# Antibody recognition of a Pseudomonas lipoprotein

A proline stood out in this site on a Pseudomonas lipoprotein, its rigid ring closing a hydrophobic run of leucines and valine among largely charged neighbours.

Target sequence: MTESKHWTATQTDTLLRVEATVTVANPGVTPLLVPSRIQDKSSNLNLDLVLEQEDGIHLAVMTDKPVVFEKDFGYPVRLVVVLHDGKAIETLRVNAQH

Starting antibody Fv: VH: QVQLQESGPGLVAPSQSLSITCTVSGFSLTRYNVNWVRQPPGKGLEWLGMIWSDGSTSYNSALKSRLSISKDNSKSQVFLKMNSLHTDDTARYYCARFSITSDSYWGQGTTVTVSS VL: DIVLTQSPASLSASVGETVTITCRASGNLRRRVAWYQQKQGKSPQLLVYYTSFLHDGVPSRFSGSGSGTQYSLKINSLQPDDFGSYYCQHLKPPITFGGGTKLEIK

All structures and binding effects described here were computed by a predictive model, and none was measured at the bench. Numbering is sequential along each chain, and antibody residues are marked heavy-chain or light-chain. Each candidate was built on the best design so far, the baseline, and compared with it.

## Light-chain Y50Q

Light-chain Y50Q scored far below the starting design. The CDR-L2 tyrosine had rested against target L32 and V34 and hydrogen-bonded to E52. With glutamine, no reliable binding arrangement emerged. An amide can form hydrogen bonds, but probably could not replace the ring's broad hydrophobic face.

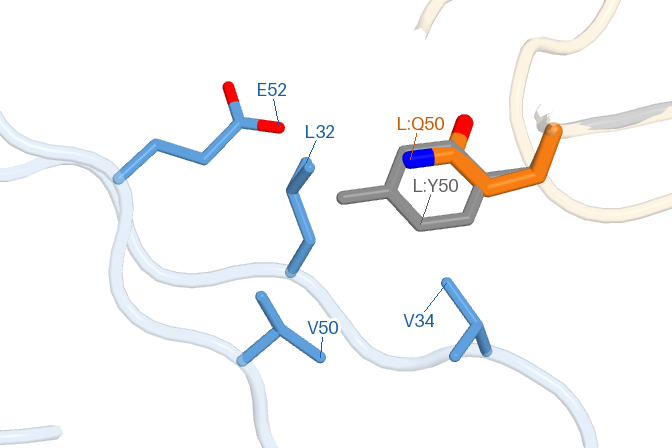
Light-chain Y50Q laid onto the earlier pose, with the old side chain gray, the new one orange, and target L32, V34, V50 and E52 blue. Only one of the repeated predictions is pictured each time, with dashes for its possible hydrogen bonds; the discussion ignores those that don't recur across predictions.

## Heavy-chain T101N and light-chain R31K

Heavy-chain T101N with light-chain R31K came out ahead in the prediction and became the baseline. In CDR-H3, threonine had touched target L32, L33 and V34 and hydrogen-bonded to the L33 backbone. Asparagine gave up the packing but bonded to the backbones of both L33 and V68, as suits an amide able to donate and accept. Neither side chain at light-chain 31 made steady target contact, so this bridge was a plausible explanation, although neither change was tested alone.

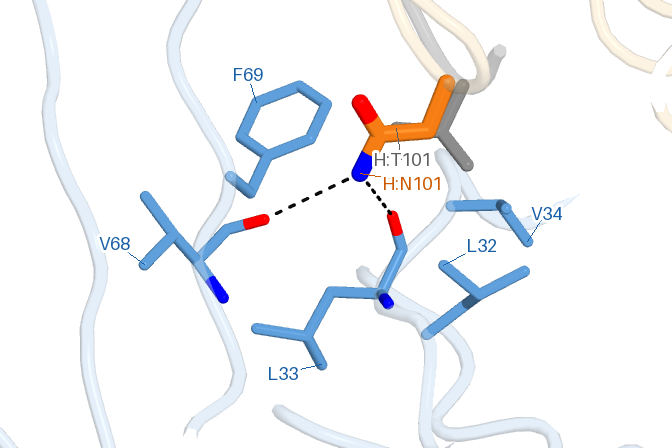
Heavy-chain T101N beside target L32, L33, V34 and V68.

## Heavy-chain D103Q

The predicted effect of heavy-chain D103Q was strongly negative. This CDR-H3 aspartate had formed a salt bridge with target K71, and the glutamine candidate could not be placed with confidence. Polarity without charge was apparently insufficient.

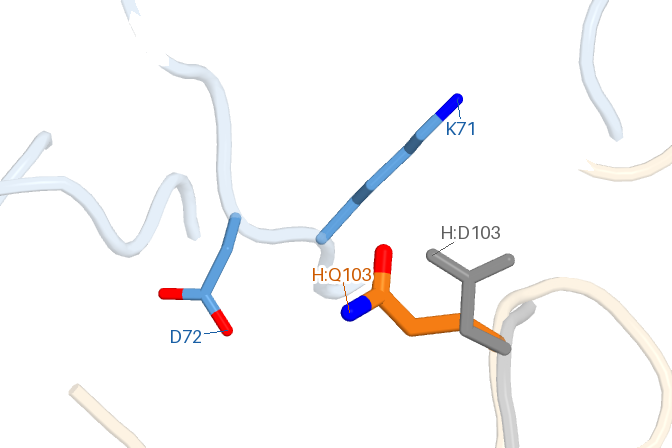
Heavy-chain D103Q near target K71 and D72.

## Light-chain R30L

Light-chain R30L scored above the baseline and was kept. The CDR-L1 arginine had hydrogen-bonded to the target Q53 backbone and leaned on E54, whereas leucine retained only the E54 contact. Light-chain R32 gained a salt bridge to target E54, while heavy-chain Y32 stopped packing against target E70. The benefit may have come indirectly, through a resettling of the loop.

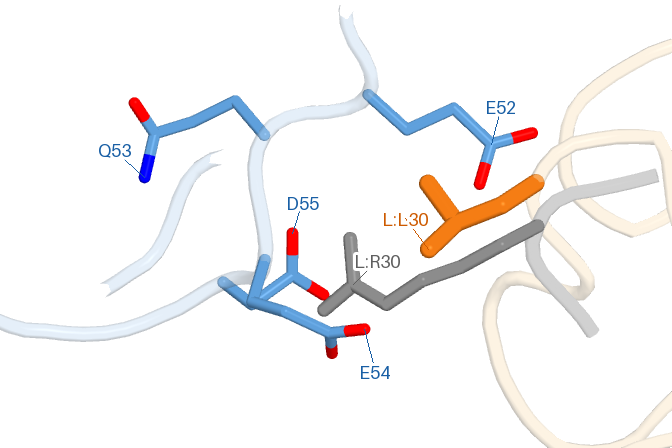
Light-chain R30L alongside target E52, Q53, E54 and D55.

## Light-chain F53I

Light-chain F53I had a positive predicted effect and joined the baseline. In CDR-L2, phenylalanine had spread across target V34, P35 and R37, while isoleucine met only P35. A compact branched chain may have fitted the proline more comfortably, though the contacts alone did not explain the gain.

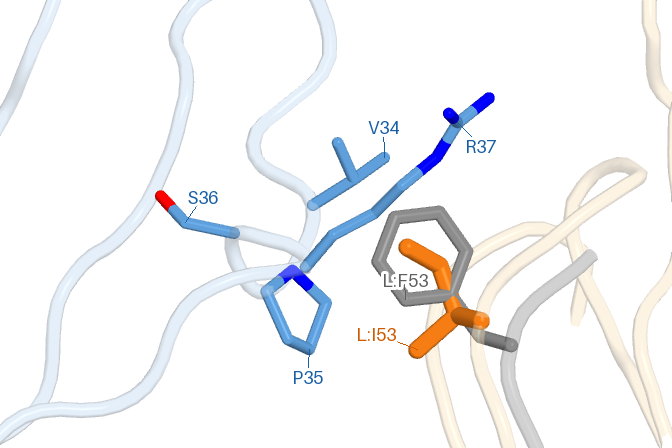
Light-chain F53I with target V34, P35 and R37.

## Light-chain S52R

Light-chain S52R scored level with the baseline and was not adopted. The CDR-L2 serine had hydrogen-bonded to target R37. Arginine reached a salt bridge with target D48 but brought its positive charge near R37, so attraction and repulsion may have cancelled.

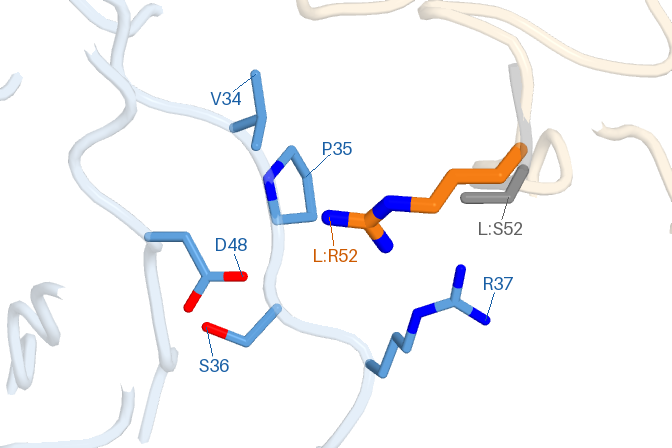
Light-chain S52R near target R37 and D48.

## Heavy-chain I100V and light-chain L91N

Together, heavy-chain I100V and light-chain L91N left the prediction essentially unchanged, and neither was kept. Valine, like isoleucine, only grazed target L32, and light-chain 91 had no steady target partner in either form. Both positions seemed peripheral, and new packing between heavy-chain N101 and target V34 brought no evident advantage.

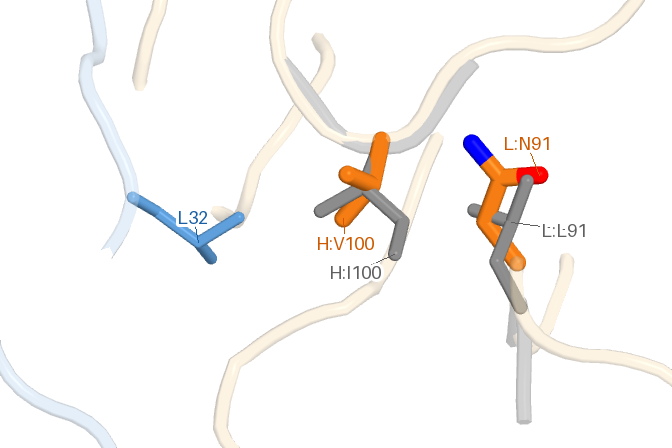
Heavy-chain I100V and light-chain L91N with target L32.

## Heavy-chain R31Y and light-chain L30V

The candidate carrying heavy-chain R31Y and light-chain L30V came out behind in the prediction. The CDR-H1 arginine had paired with target E70, despite the like charge of target R17 nearby, whereas tyrosine found no lasting contact. Valine settled against target E52, where leucine had brushed E52, Q53 and E54, and light-chain K92 lost its salt bridge to target E54. Either broken charge pair could have contributed.

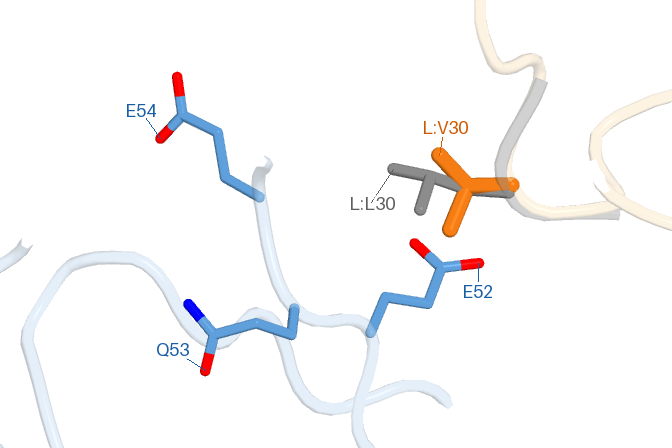
Light-chain L30V beside target E52, Q53 and E54.

## Heavy-chain Y32W

Heavy-chain Y32W was neutral in the prediction, so tyrosine stayed. Tryptophan preserved the CDR-H1 hydrogen bond to target E70 and added packing there, while heavy-chain R31 came to rest against target R17. Either aromatic donor appeared adequate.

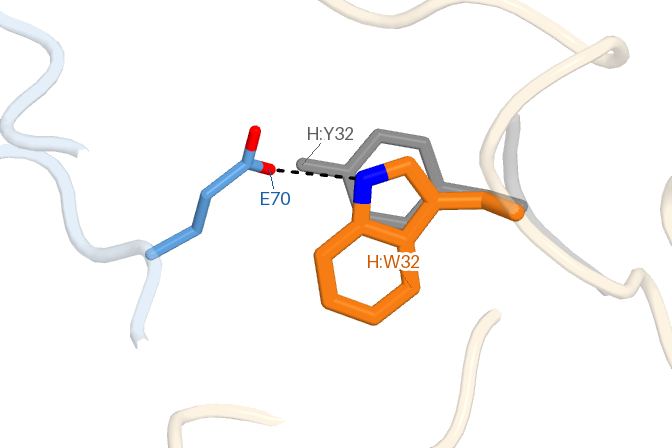
Heavy-chain Y32W next to target E70.

## Heavy-chain D103F

With heavy-chain D103F, the design fell far behind in the prediction. The salt bridge to target K71 vanished, phenylalanine found no stable partner, and the antibody shifted on the target. As with glutamine, removal of the negative charge was the likely cause.

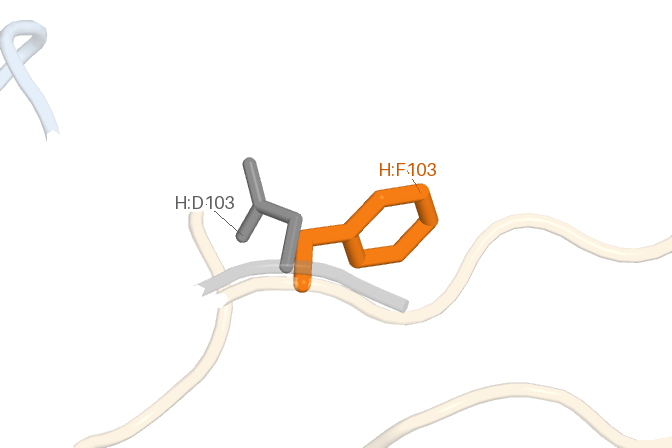
Heavy-chain D103F, with the old binder laid onto the new pose and no target residue close enough to draw.

## Light-chain S52D

Light-chain S52D roughly tied with the baseline, which stood. A salt bridge to target R37 replaced serine's hydrogen bond. Charged groups must shed water to pair, a cost that may have absorbed any gain.

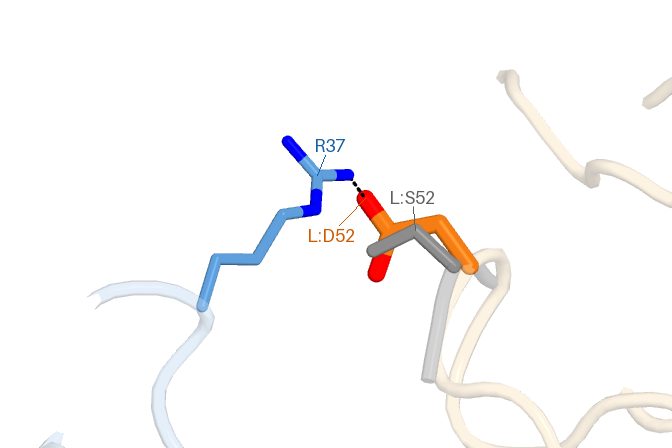
Light-chain S52D beside target R37.

## Heavy-chain N101Y

For heavy-chain N101Y, the predicted effect was sharply negative. Asparagine had linked the backbones of target L33 and V68, but tyrosine yielded no dependable model of the complex. Its ring was probably too bulky for a space that had accommodated threonine and asparagine.

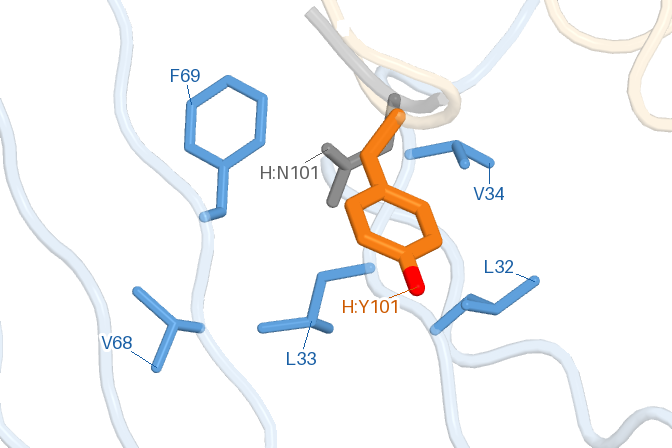
Heavy-chain N101Y with target L32, L33, V34 and V68.

## Heavy-chain D54G and light-chain L30K

Combining heavy-chain D54G and light-chain L30K made little predicted difference, and both were set aside. Heavy-chain 54 lacked steady target contact before and after. Lysine replaced leucine's glancing contacts with a hydrogen bond to the target Q53 backbone and a salt bridge to D55, and heavy-chain N101 gained packing against target V34. However, light-chain N28 lost its bond to target D55, and light-chain Y50 its packing against target V50 and E52. These losses may have offset the gains.

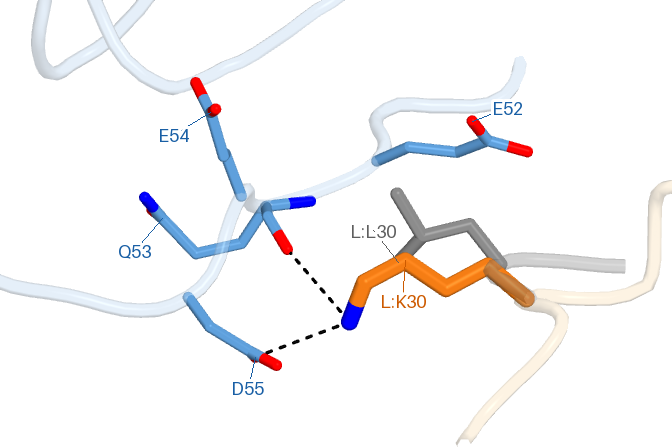
Light-chain L30K alongside target E52, Q53, E54 and D55.

## Heavy-chain R31Y and light-chain R32K

Heavy-chain R31Y paired with light-chain R32K scored below the baseline. Tyrosine again forfeited the salt bridge to target E70. Lysine maintained the bridge to target E52, and heavy-chain N101 gained contact with target V34, but light-chain N28 let go of target D55 and light-chain Y50 of target L32 and V50. Suspicion fell on heavy-chain R31Y, common to both setbacks involving paired changes, but it was never isolated.

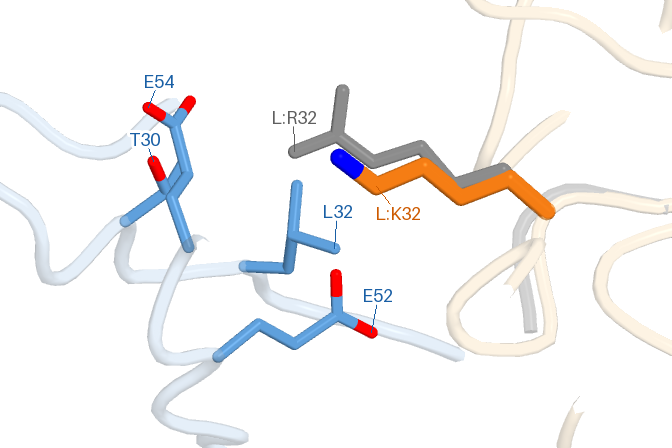
Light-chain R32K near target T30, L32, E52 and E54.

## Light-chain S52G

The prediction hardly moved with light-chain S52G, and serine remained. Glycine lost the hydrogen bond to target R37 and merely skimmed that residue. Since arginine and aspartate had also been tolerated, this side chain probably contributed little.

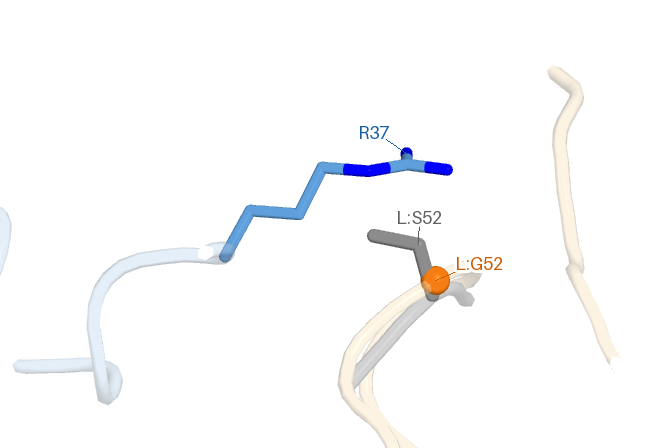
Light-chain S52G next to target R37.

## Heavy-chain S102D

Heavy-chain S102D scored far below the baseline. The CDR-H3 serine had hydrogen-bonded to the target E70 backbone. Aspartate instead lay against target K71, which lost its salt bridge with heavy-chain D103. A carboxylate cannot donate a hydrogen bond as a hydroxyl can, and it seemingly disrupted the adjacent charge pair too.

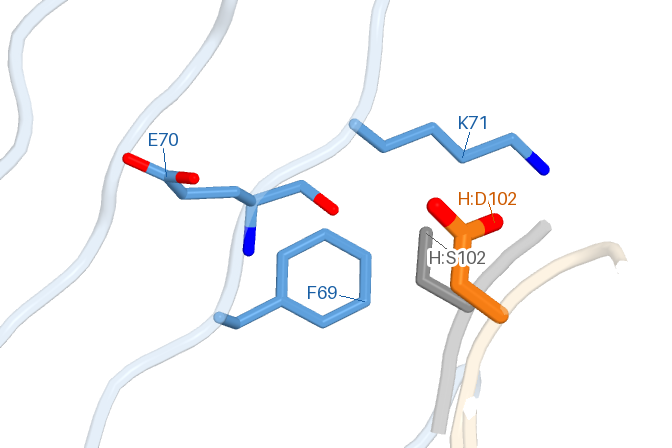
Heavy-chain S102D beside target F69, E70 and K71.

## Heavy-chain S102M

Heavy-chain S102M came out behind in the prediction. Methionine traded the backbone hydrogen bond for packing against target F69 and E70, and heavy-chain I100 gained packing against target L32. Meanwhile, heavy-chain R31 and D103 lost their salt bridges, and light-chain Y49 left target P35. Added hydrophobic contact apparently could not compensate.

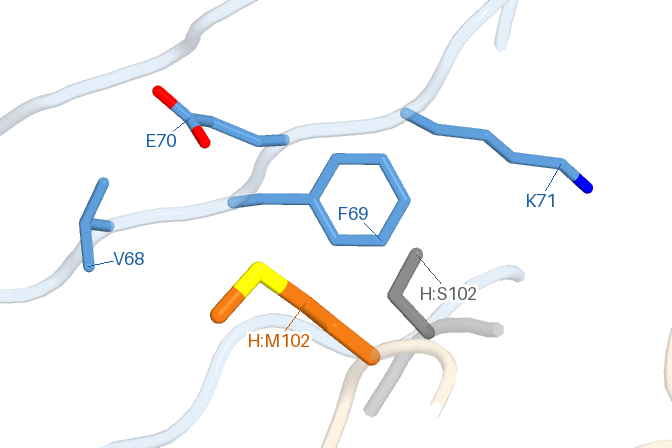
Heavy-chain S102M with target V68, F69, E70 and K71.

## The resulting design

The best design combined heavy-chain T101N with light-chain R30L, R31K and F53I. It came out far ahead of the start in the prediction, with a confidently modelled interface.

Final sequence: VH: QVQLQESGPGLVAPSQSLSITCTVSGFSLTRYNVNWVRQPPGKGLEWLGMIWSDGSTSYNSALKSRLSISKDNSKSQVFLKMNSLHTDDTARYYCARFSINSDSYWGQGTTVTVSS VL: DIVLTQSPASLSASVGETVTITCRASGNLLKRVAWYQQKQGKSPQLLVYYTSILHDGVPSRFSGSGSGTQYSLKINSLQPDDFGSYYCQHLKPPITFGGGTKLEIK

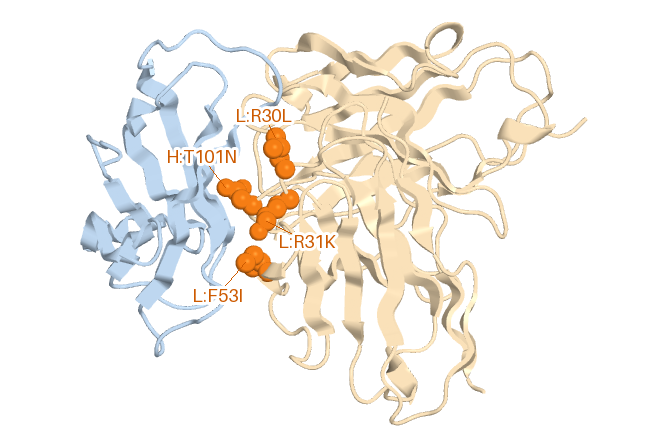
The whole final complex, with the target pale blue, the binder pale orange and the changed side chains as orange spheres.

## What the target asked of a binder

The predictions favored a compact, polar CDR-H3: asparagine at heavy-chain 101 to bridge the target L33 and V68 backbones, serine at heavy-chain 102 for the target E70 backbone, and aspartate at heavy-chain 103 for target K71. Bulky replacements in this stretch, an acid in place of the serine, or loss of the existing charge were all disfavored.

Over the target's hydrophobic strand, they favored keeping the aromatic light-chain Y50 against L32 and V34, with an aliphatic isoleucine at light-chain 53 against target P35. At light-chain 30, leucine was preferred to arginine, although lysine was tolerated in a paired change. More tentatively, they supported retaining heavy-chain R31 opposite target E70. Light-chain 52 accepted varied chemistry, but adding a salt bridge there brought no predicted benefit.